The binder covered a broad face of small ribosomal subunit protein bS6 from Chlamydiota: a sheet of strands bearing nonpolar side chains among lysines and an arginine, bordered by a helix, a loop and the C-terminal tail. The binder, a 75-residue miniprotein, met this surface mainly with its first helix and third strand.

Target sequence: MKKKTGQLYEGAYVFSVTLSEDARRKALEKVTSGITNYGGEVLKIHDQGRKKLAYTIRGAREGYYYFIYFTVAPEAIAELWREYHLNEDLLRFMTLKASAVKEVLEFATLPE

Starting binder: RITVRVISVDPNEIVLEAEFDGDDDDDAEDAVMALVGAAMDAVEKNGFGDDGPATMTLTRSGNVIRADVLRVEEQ

Here is the predicted structure of the unmutated complex.
Amino acid sequence: MKKKTGQLYEGAYVFSVTLSEDARRKALEKVTSGITNYGGEVLKIHDQGRKKLAYTIRGAREGYYYFIYFTVAPEAIAELWREYHLNEDLLRFMTLKASAVKEVLEFATLPE
Amino acid sequence: RITVRVISVDPNEIVLEAEFDGDDDDDAEDAVMALVGAAMDAVEKNGFGDDGPATMTLTRSGNVIRADVLRVEEQ
């Protein structure tokens, strides 16, 4: 756990629904390749599918949600942030520090 | 129907809530996704993630889901 593998993160990503299946797959690969290019490791990808948005994002009322658990050196986070802002296929993203990989995302049983 | 609100914003913490109608797991999941989307927007708007990660804790009380977003950057 104190190896040179870096810190554990959870990334939340929303892709445009206007992307074809092939374009969405390539956009996801660009995200994961960015992580591995900085020496990180992708541990788990949760494909949440196409979800309705409470707010319109760039005119879109839906988006493709992914949650990715990965490790990377902390100094790489700023570089990833910069890459993500240049990515026109990403409507939104957020990088969160994580303490554990969640193998199953269950939102109905959130703690109080 | 889902109503998302920003409860508070300060230099190191953003609190948001989503209140939803309904009472099943699908309604709660929709509210969580809307809340996560709003949190992403708030993080960007307030500069929380410009060179470091945040943390986010989700909690639920009945028909209200709360997100506590904290900046991780203590040196």
């Amino acid at each position: 756990m104190k190896k040179k593998t870096g810190q554990l993160y959870e990334g939340a990503y929303v892709f445009s629904v206007t992307l074809s299946e092939d374009a969405r797959r390539k956009a996801l690969e660009k995200v994961t390749s960015g992580i591995t290019n900085y020496g990180g490791e992708v541990l788990k990808i949760h494909d949440q599918g196409r979800k309705k948005l409470a707010y319109t994002i760039r005119g879109a009322r839906e988006g493709y949600y992914y949650f990715i658990y990965f490790t990377v050196a902390p100094e790489a986070i700023a570089e990833l942030w910069r890459e993500y802002h240049l990515n026109e296929d990403l409507l939104r993203f957020m990088t969160l520090k994580a303490s554990a990989v969640k193998e199953v995302l269950e939102f109905a049983t959130l703690p109080e | 129907r889902i109503t998302v609100r920003v409860i508070s914003v300060d230099p190191n913490e953003i609190v948001l809530e989503a209140e939803f109608d309904g009472d099943d797991d699908d309604d709660a999941e929709d509210a969580v996704m809307a809340l996560v989307g709003a949190a992403m927007d708030a993080v960007e708007k307030n500069g929380f993630g410009d060179d470091g990660p945040a943390t986010m804790t989700l909690t639920r009380s009945g028909n209200v889901i709360r997100a506590d977003v904290l900046r991780v950057e203590e040196q």

All structures and binding effects here were computed rather than measured, and may be mistaken. Target residues are labelled as such, and all others belong to the binder.

## Trial 1

Edited by V36I, M40K and T55F, the starting binder was predicted to bind far less strongly. Helix residue M40 had nestled among target A12, V14, R92, F93 and M94. A charge probably suited that largely nonpolar pocket poorly, but the variant could not be placed reliably, leaving its contacts unknown.

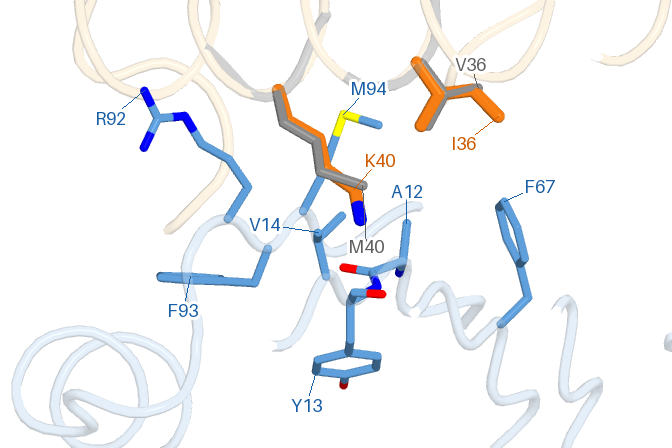
M40K and V36I, overlaid on the earlier pose near target V14, F67 and M94, with old side chains gray, new ones orange and target residues blue. Each close-up shows one of several predicted models, with close polar atoms joined by dashes; only those that persist from model to model count as bonds in the text.

## Trial 2

With E29R, M40R and R60Y, the modelled binder held the target far less firmly than the start. No dependable pose emerged. Plausibly, R29 repelled target K51, formerly E29's salt-bridge partner, while R40 brought charge into the methionine's pocket.

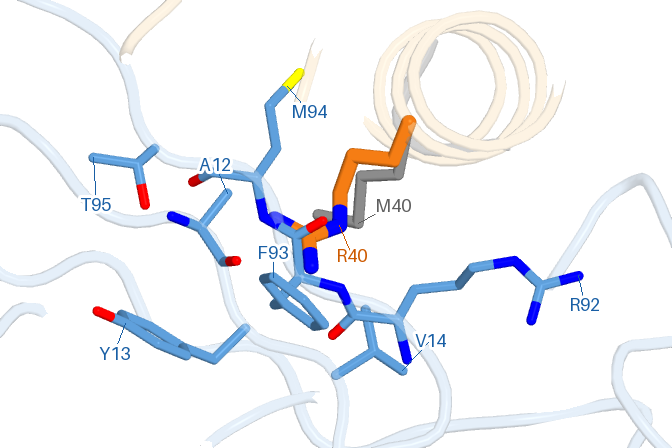
M40R, overlaid on the earlier pose near target A12, V14, R92 and M94.

## Trial 3

A38L, D41S and M56W modified the starting binder, and its predicted affinity fell. S41 touched target Y55 but lacked the aspartate's salt bridge to target R92. On the third strand, M56 had spanned target M94 and L96, whereas the bulkier tryptophan met only the latter.

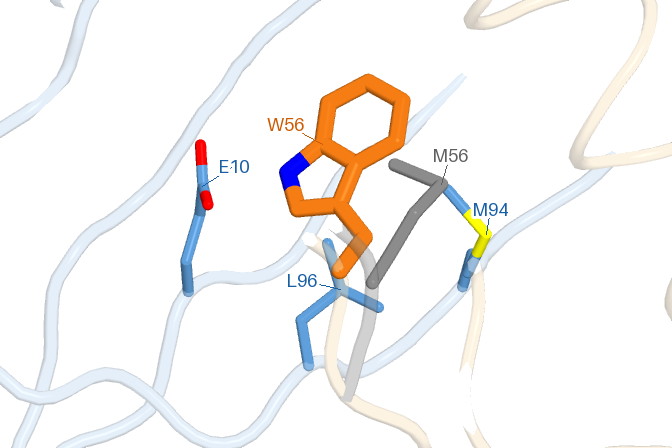
M56W beside target M94 and L96.

## Trial 4

Per the model, M40F, G49D and D50P probably impaired recognition severely. Loop residues G49 and D50 had contacted target W81, but the variant's placement was uncertain. A rigid ring may have fitted the M40 pocket badly, or the loop may have lost needed flexibility.

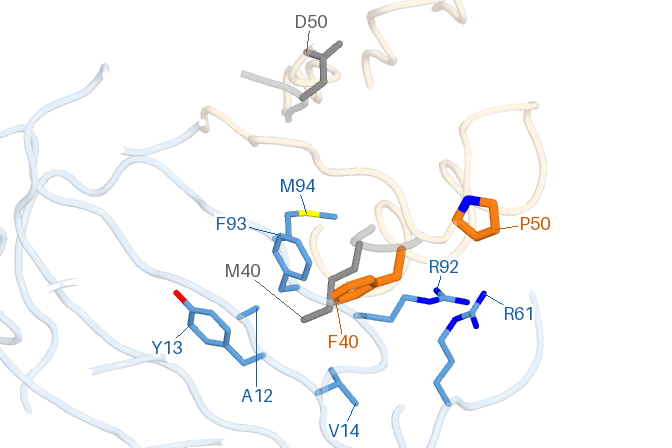
M40F and D50P, with target V14, R92, F93 and M94.

## Trial 5

Once edited by E29D, E44I and L58P, the binder was expected to bind far less strongly, so the start remained the best design so far. There was no trustworthy pose to inspect. However, isoleucine could not reproduce E44's hydrogen bond to target H85, and proline may have distorted the third strand.

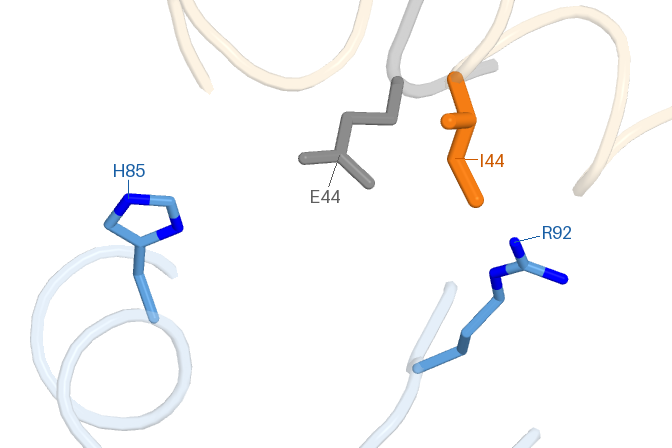
E44I near target H85 and R92.

## Trial 6

With A34M, D50Q and S61R, the binder was predicted to hold the target more firmly, and all three changes were carried forward. On the helix, A34 had touched only target A54, while methionine extended along target K52, L53 and A54. That wider coverage plausibly helped, though it was not tested alone. Q50 stayed against target W81, and R61 found no steady partner.

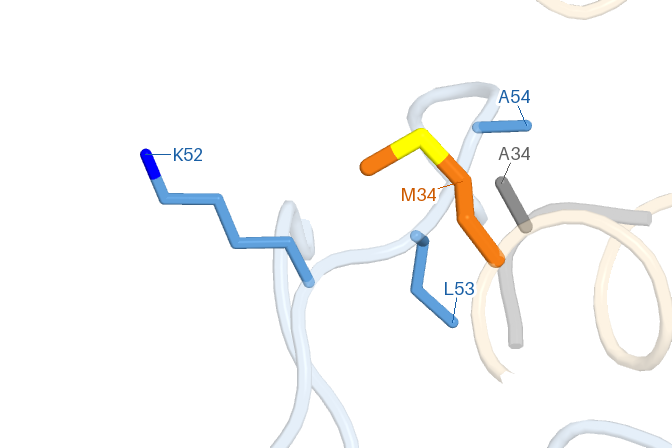
A34M beside target K52, L53 and A54.

## Trial 7

A39V, D51L and R60V were applied to this new design, and its computed affinity fell. R60 had lain against target L110 and hydrogen-bonded to the backbone of target A108 and P111. Valine merely grazed that tail, a loss that apparently outweighed V39's closer contact with target M94.

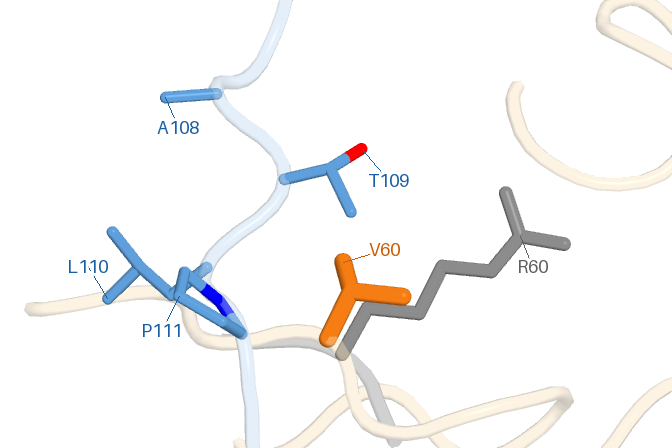
R60V near target A108, L110 and P111.

## Trial 8

According to the model, M33L, G37S and A54L probably enhanced recognition, making this the best design so far. L33 rested on target Y65 instead of target F107, retaining its other contacts. Where glycine had offered little, S37 met target L53 and Y65 and hydrogen-bonded to the backbone of target A54. The binder's L54 added contact with target M94 while preserving strand pairing with target T95 and K97. Together, the changes seemed to fill spare room.

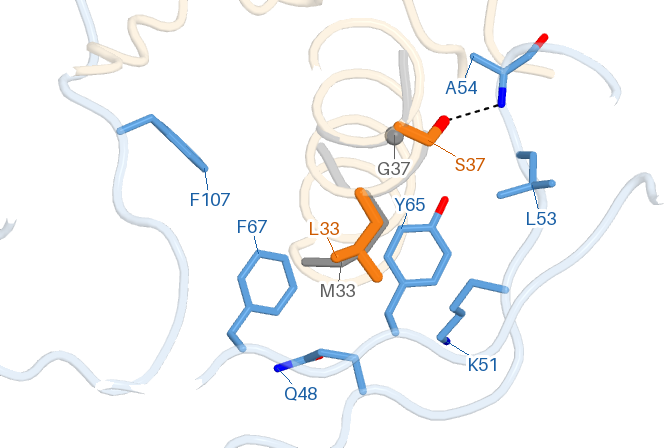
M33L and G37S among target K51, L53, A54, Y65 and F67.

## Trial 9

Edited by L33A, D41N and L58F, the trial 8 design was predicted to bind far less strongly. Alanine gave up leucine's packing against target Q48, Y65 and F67. N41 reduced the salt bridge with target R92 to a hydrogen bond, and F58 lost the backbone pairing with target A108.

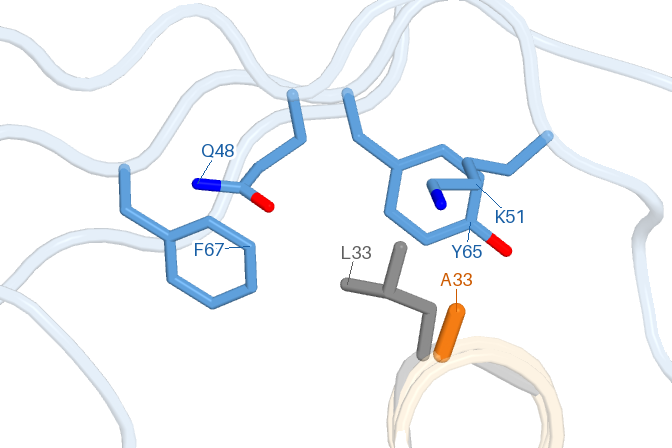
L33A near target Q48, K51, Y65 and F67.

## Trial 10

With A28K, M56D and L58I, the modelled binder held on far less firmly. D56 lost target M94 and put a charge beside target L96, probably an unfavorable pairing. K28 no longer touched target F107, I58 only brushed the tail, and contacts with target W81 and H85 disappeared.

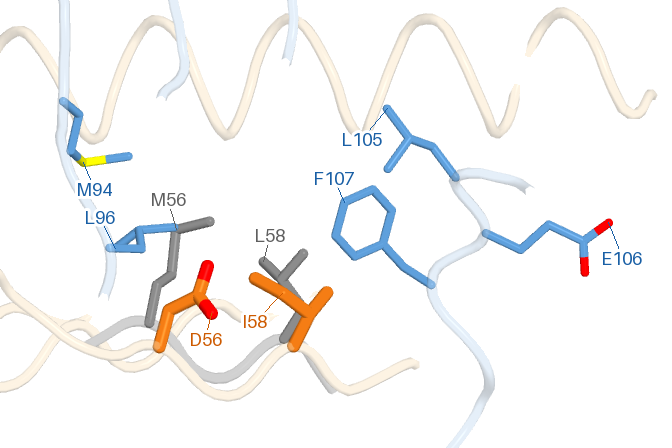
L58I and M56D near target M94, L96 and F107.

## Trial 11

After M40I, D41F and G49Y, predicted affinity fell sharply. Isoleucine, though nonpolar, failed to reach target A12 and V14, suggesting that methionine's length mattered. F41 stayed against target Y55 but forfeited the salt bridge to target R92, while Y49 leaned on target W81 without glycine's backbone hydrogen bond.

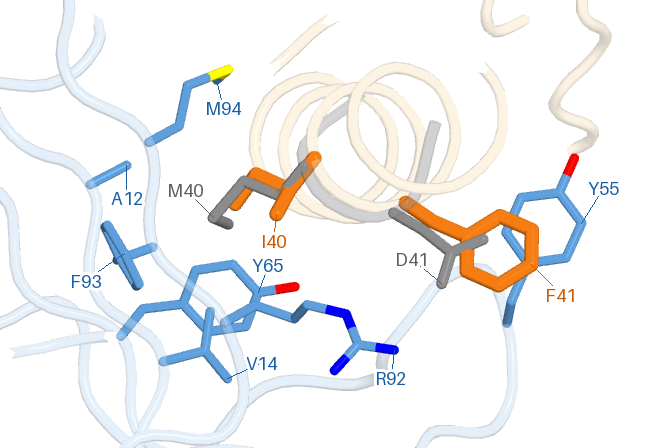
M40I and D41F near target A12, V14, Y55 and R92.

## Trial 12

Per the model, L58I, R60E and G62F probably impaired recognition greatly. L58 and R60 had paired their backbones with the target's tail. I58 still touched target F107 but lost its pairing, and neither E60 nor F62 made lasting contact, so a loosened tail was a likely cause.

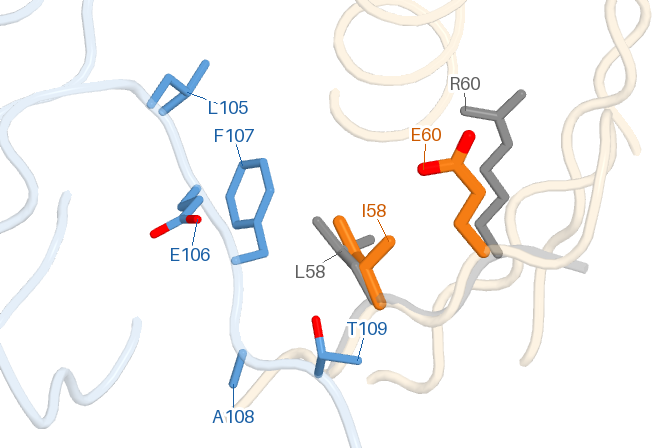
L58I and R60E beside target F107, A108 and T109.

## Trial 13

Edited by D30P, L58V and R60E, the binder was expected to bind less strongly. Proline removed D30's salt bridge to target K51 and may have strained the helix. V58 remained on target F107, but positions 58 and 60 again lost their backbone bonds to the tail.

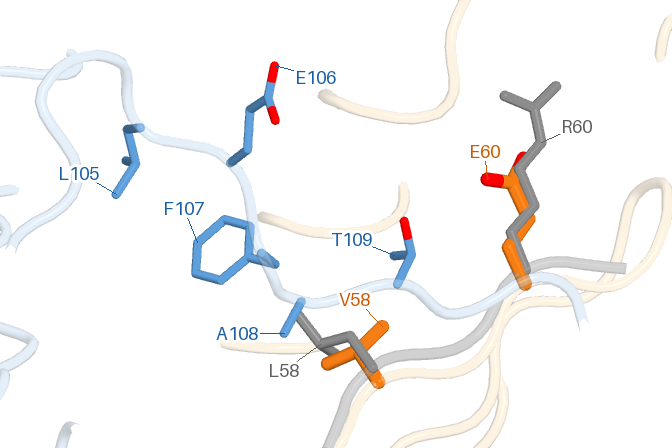
R60E and L58V beside target F107, A108 and T109.

## Trial 14

With L54I, T59V and R61F, the binder's predicted hold weakened. Isoleucine, which branches closer to the backbone than leucine, gained target L96 but lost the hydrogen bond to target T95. V59 and F61 both stayed on target L110, though F61 lacked arginine's contacts with target P111 and E112.

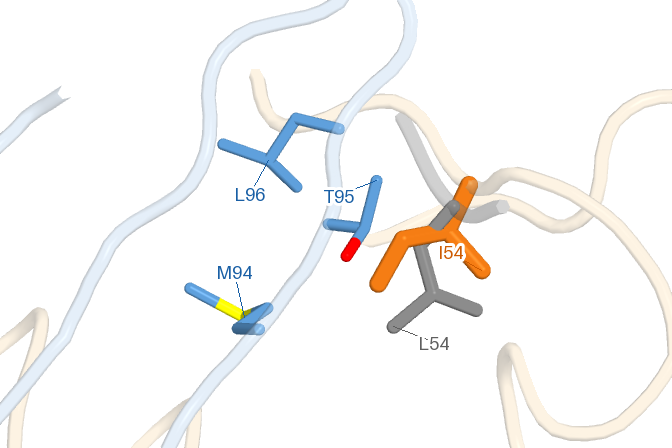
L54I beside target M94, T95 and L96.

## Trial 15

R5L, A38V and Q50S modified the binder, and its computed affinity dropped steeply. V38 touched target A54 as well as target Y55, while neighboring S37 lost its packing against target L53 and Y65. S50 gained a backbone hydrogen bond to target W81. Valine may have crowded the target's loop, but the contacts did not fully explain so large a drop.

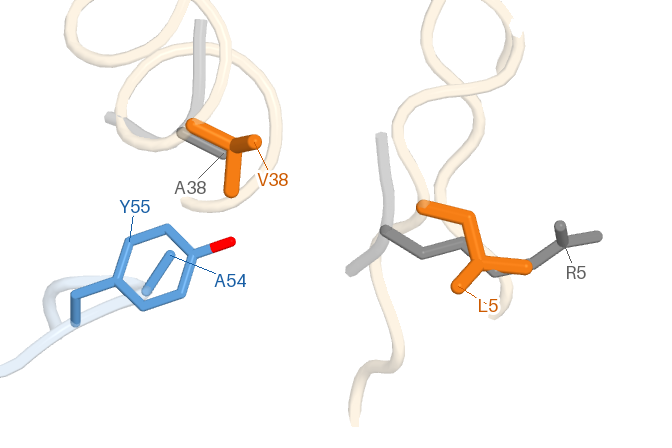
A38V and R5L near target A54 and Y55.

## Trial 16

In the model, V32A, S37D and E74N probably impaired recognition, leaving the trial 8 design in place. D37 gained a salt bridge to target R92 and a hydrogen bond to target Y65, but A32 lost target L105 and L33 lost packing against target Y65. The new polar bonds may not have repaid those losses and the cost of burying a charge.

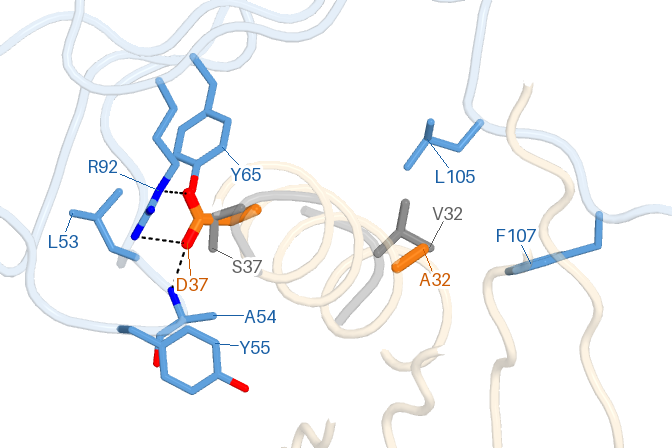
S37D and V32A among target Y65, R92, L105 and F107.

## Trial 17

Edited by D30P, M40Y and T59K, the binder was predicted to bind far less strongly. It could not be positioned with confidence. Proline in the helix and a large ring in the M40 pocket were both plausible causes.

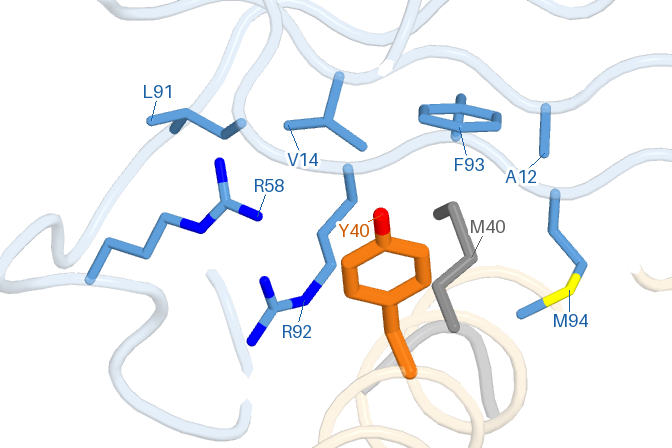
M40Y near target A12, V14, R92 and M94.

## Trial 18

With V36I, G52K and T55I, the modelled binder held the target more firmly and became the best design so far. I36 kept target F67 and exchanged target L105 for target F107, which L33 now also touched. K52 and I55 barely met the target, while Q50 gained packing and a hydrogen bond with target F93. A snugger nonpolar cluster may have helped, although no change was isolated.

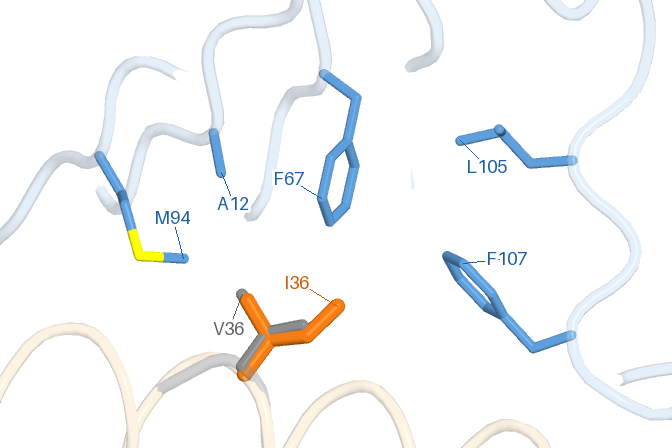
V36I among target F67, L105 and F107.

## Trial 19

D25E, G49N and T59A were applied to that design, and its predicted affinity fell. E25 lost target A108, and N49 settled against target W81. A59 touched target A108 and L110, whereas threonine had met target E112. L58 also switched partners, suggesting that the tail had shifted to a less favorable position.

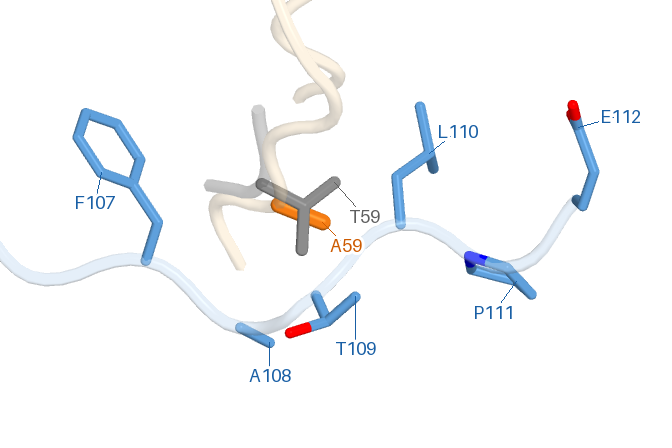
T59A near target A108, L110 and E112.

## The resulting design

The overall best came from trial 18 and was predicted to bind far more strongly than the start. It carried M33L, A34M, V36I, G37S, D50Q, G52K, A54L, T55I and S61R.

Final binder: RITVRVISVDPNEIVLEAEFDGDDDDDAEDAVLMLISAAMDAVEKNGFGQDKPLIMTLTRRGNVIRADVLRVEEQ

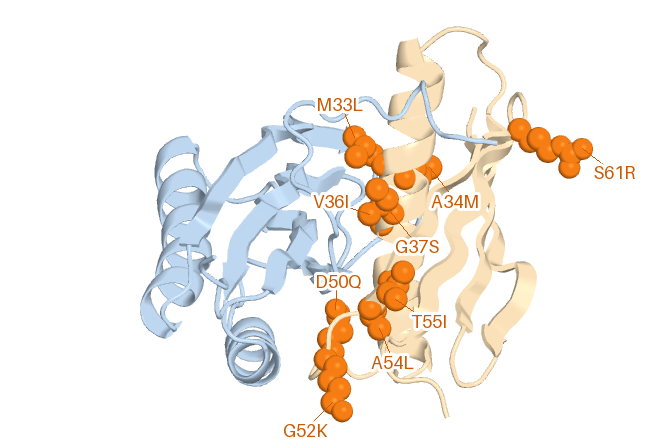
The whole final complex, with the target pale blue, the binder pale orange and side chains that differ from the start as orange spheres.

The predictions favored a helix with closely fitted nonpolar side chains: M40 reaching target A12 and V14, L33 and I36 against target F67 and F107, and M34 along the target's loop. Small residues suited positions 37 and 38, while the acids D30 and D41 paired with target K51 and R92. Beyond the helix, they favored Q50 beside target W81 and F93, aliphatic L54 and flexible M56 over target M94, and L58 and R60 along the tail, with backbone pairing intact at 54 and 60.

Because changes came in groups, individual preferences remained inferences. The predictions argued against charged, aromatic or branched replacements for M40, proline in the contacting helix or strand, loss of the acid at 41, and replacements at 56, 58 or 60 that loosened contact with the target's sheet and tail.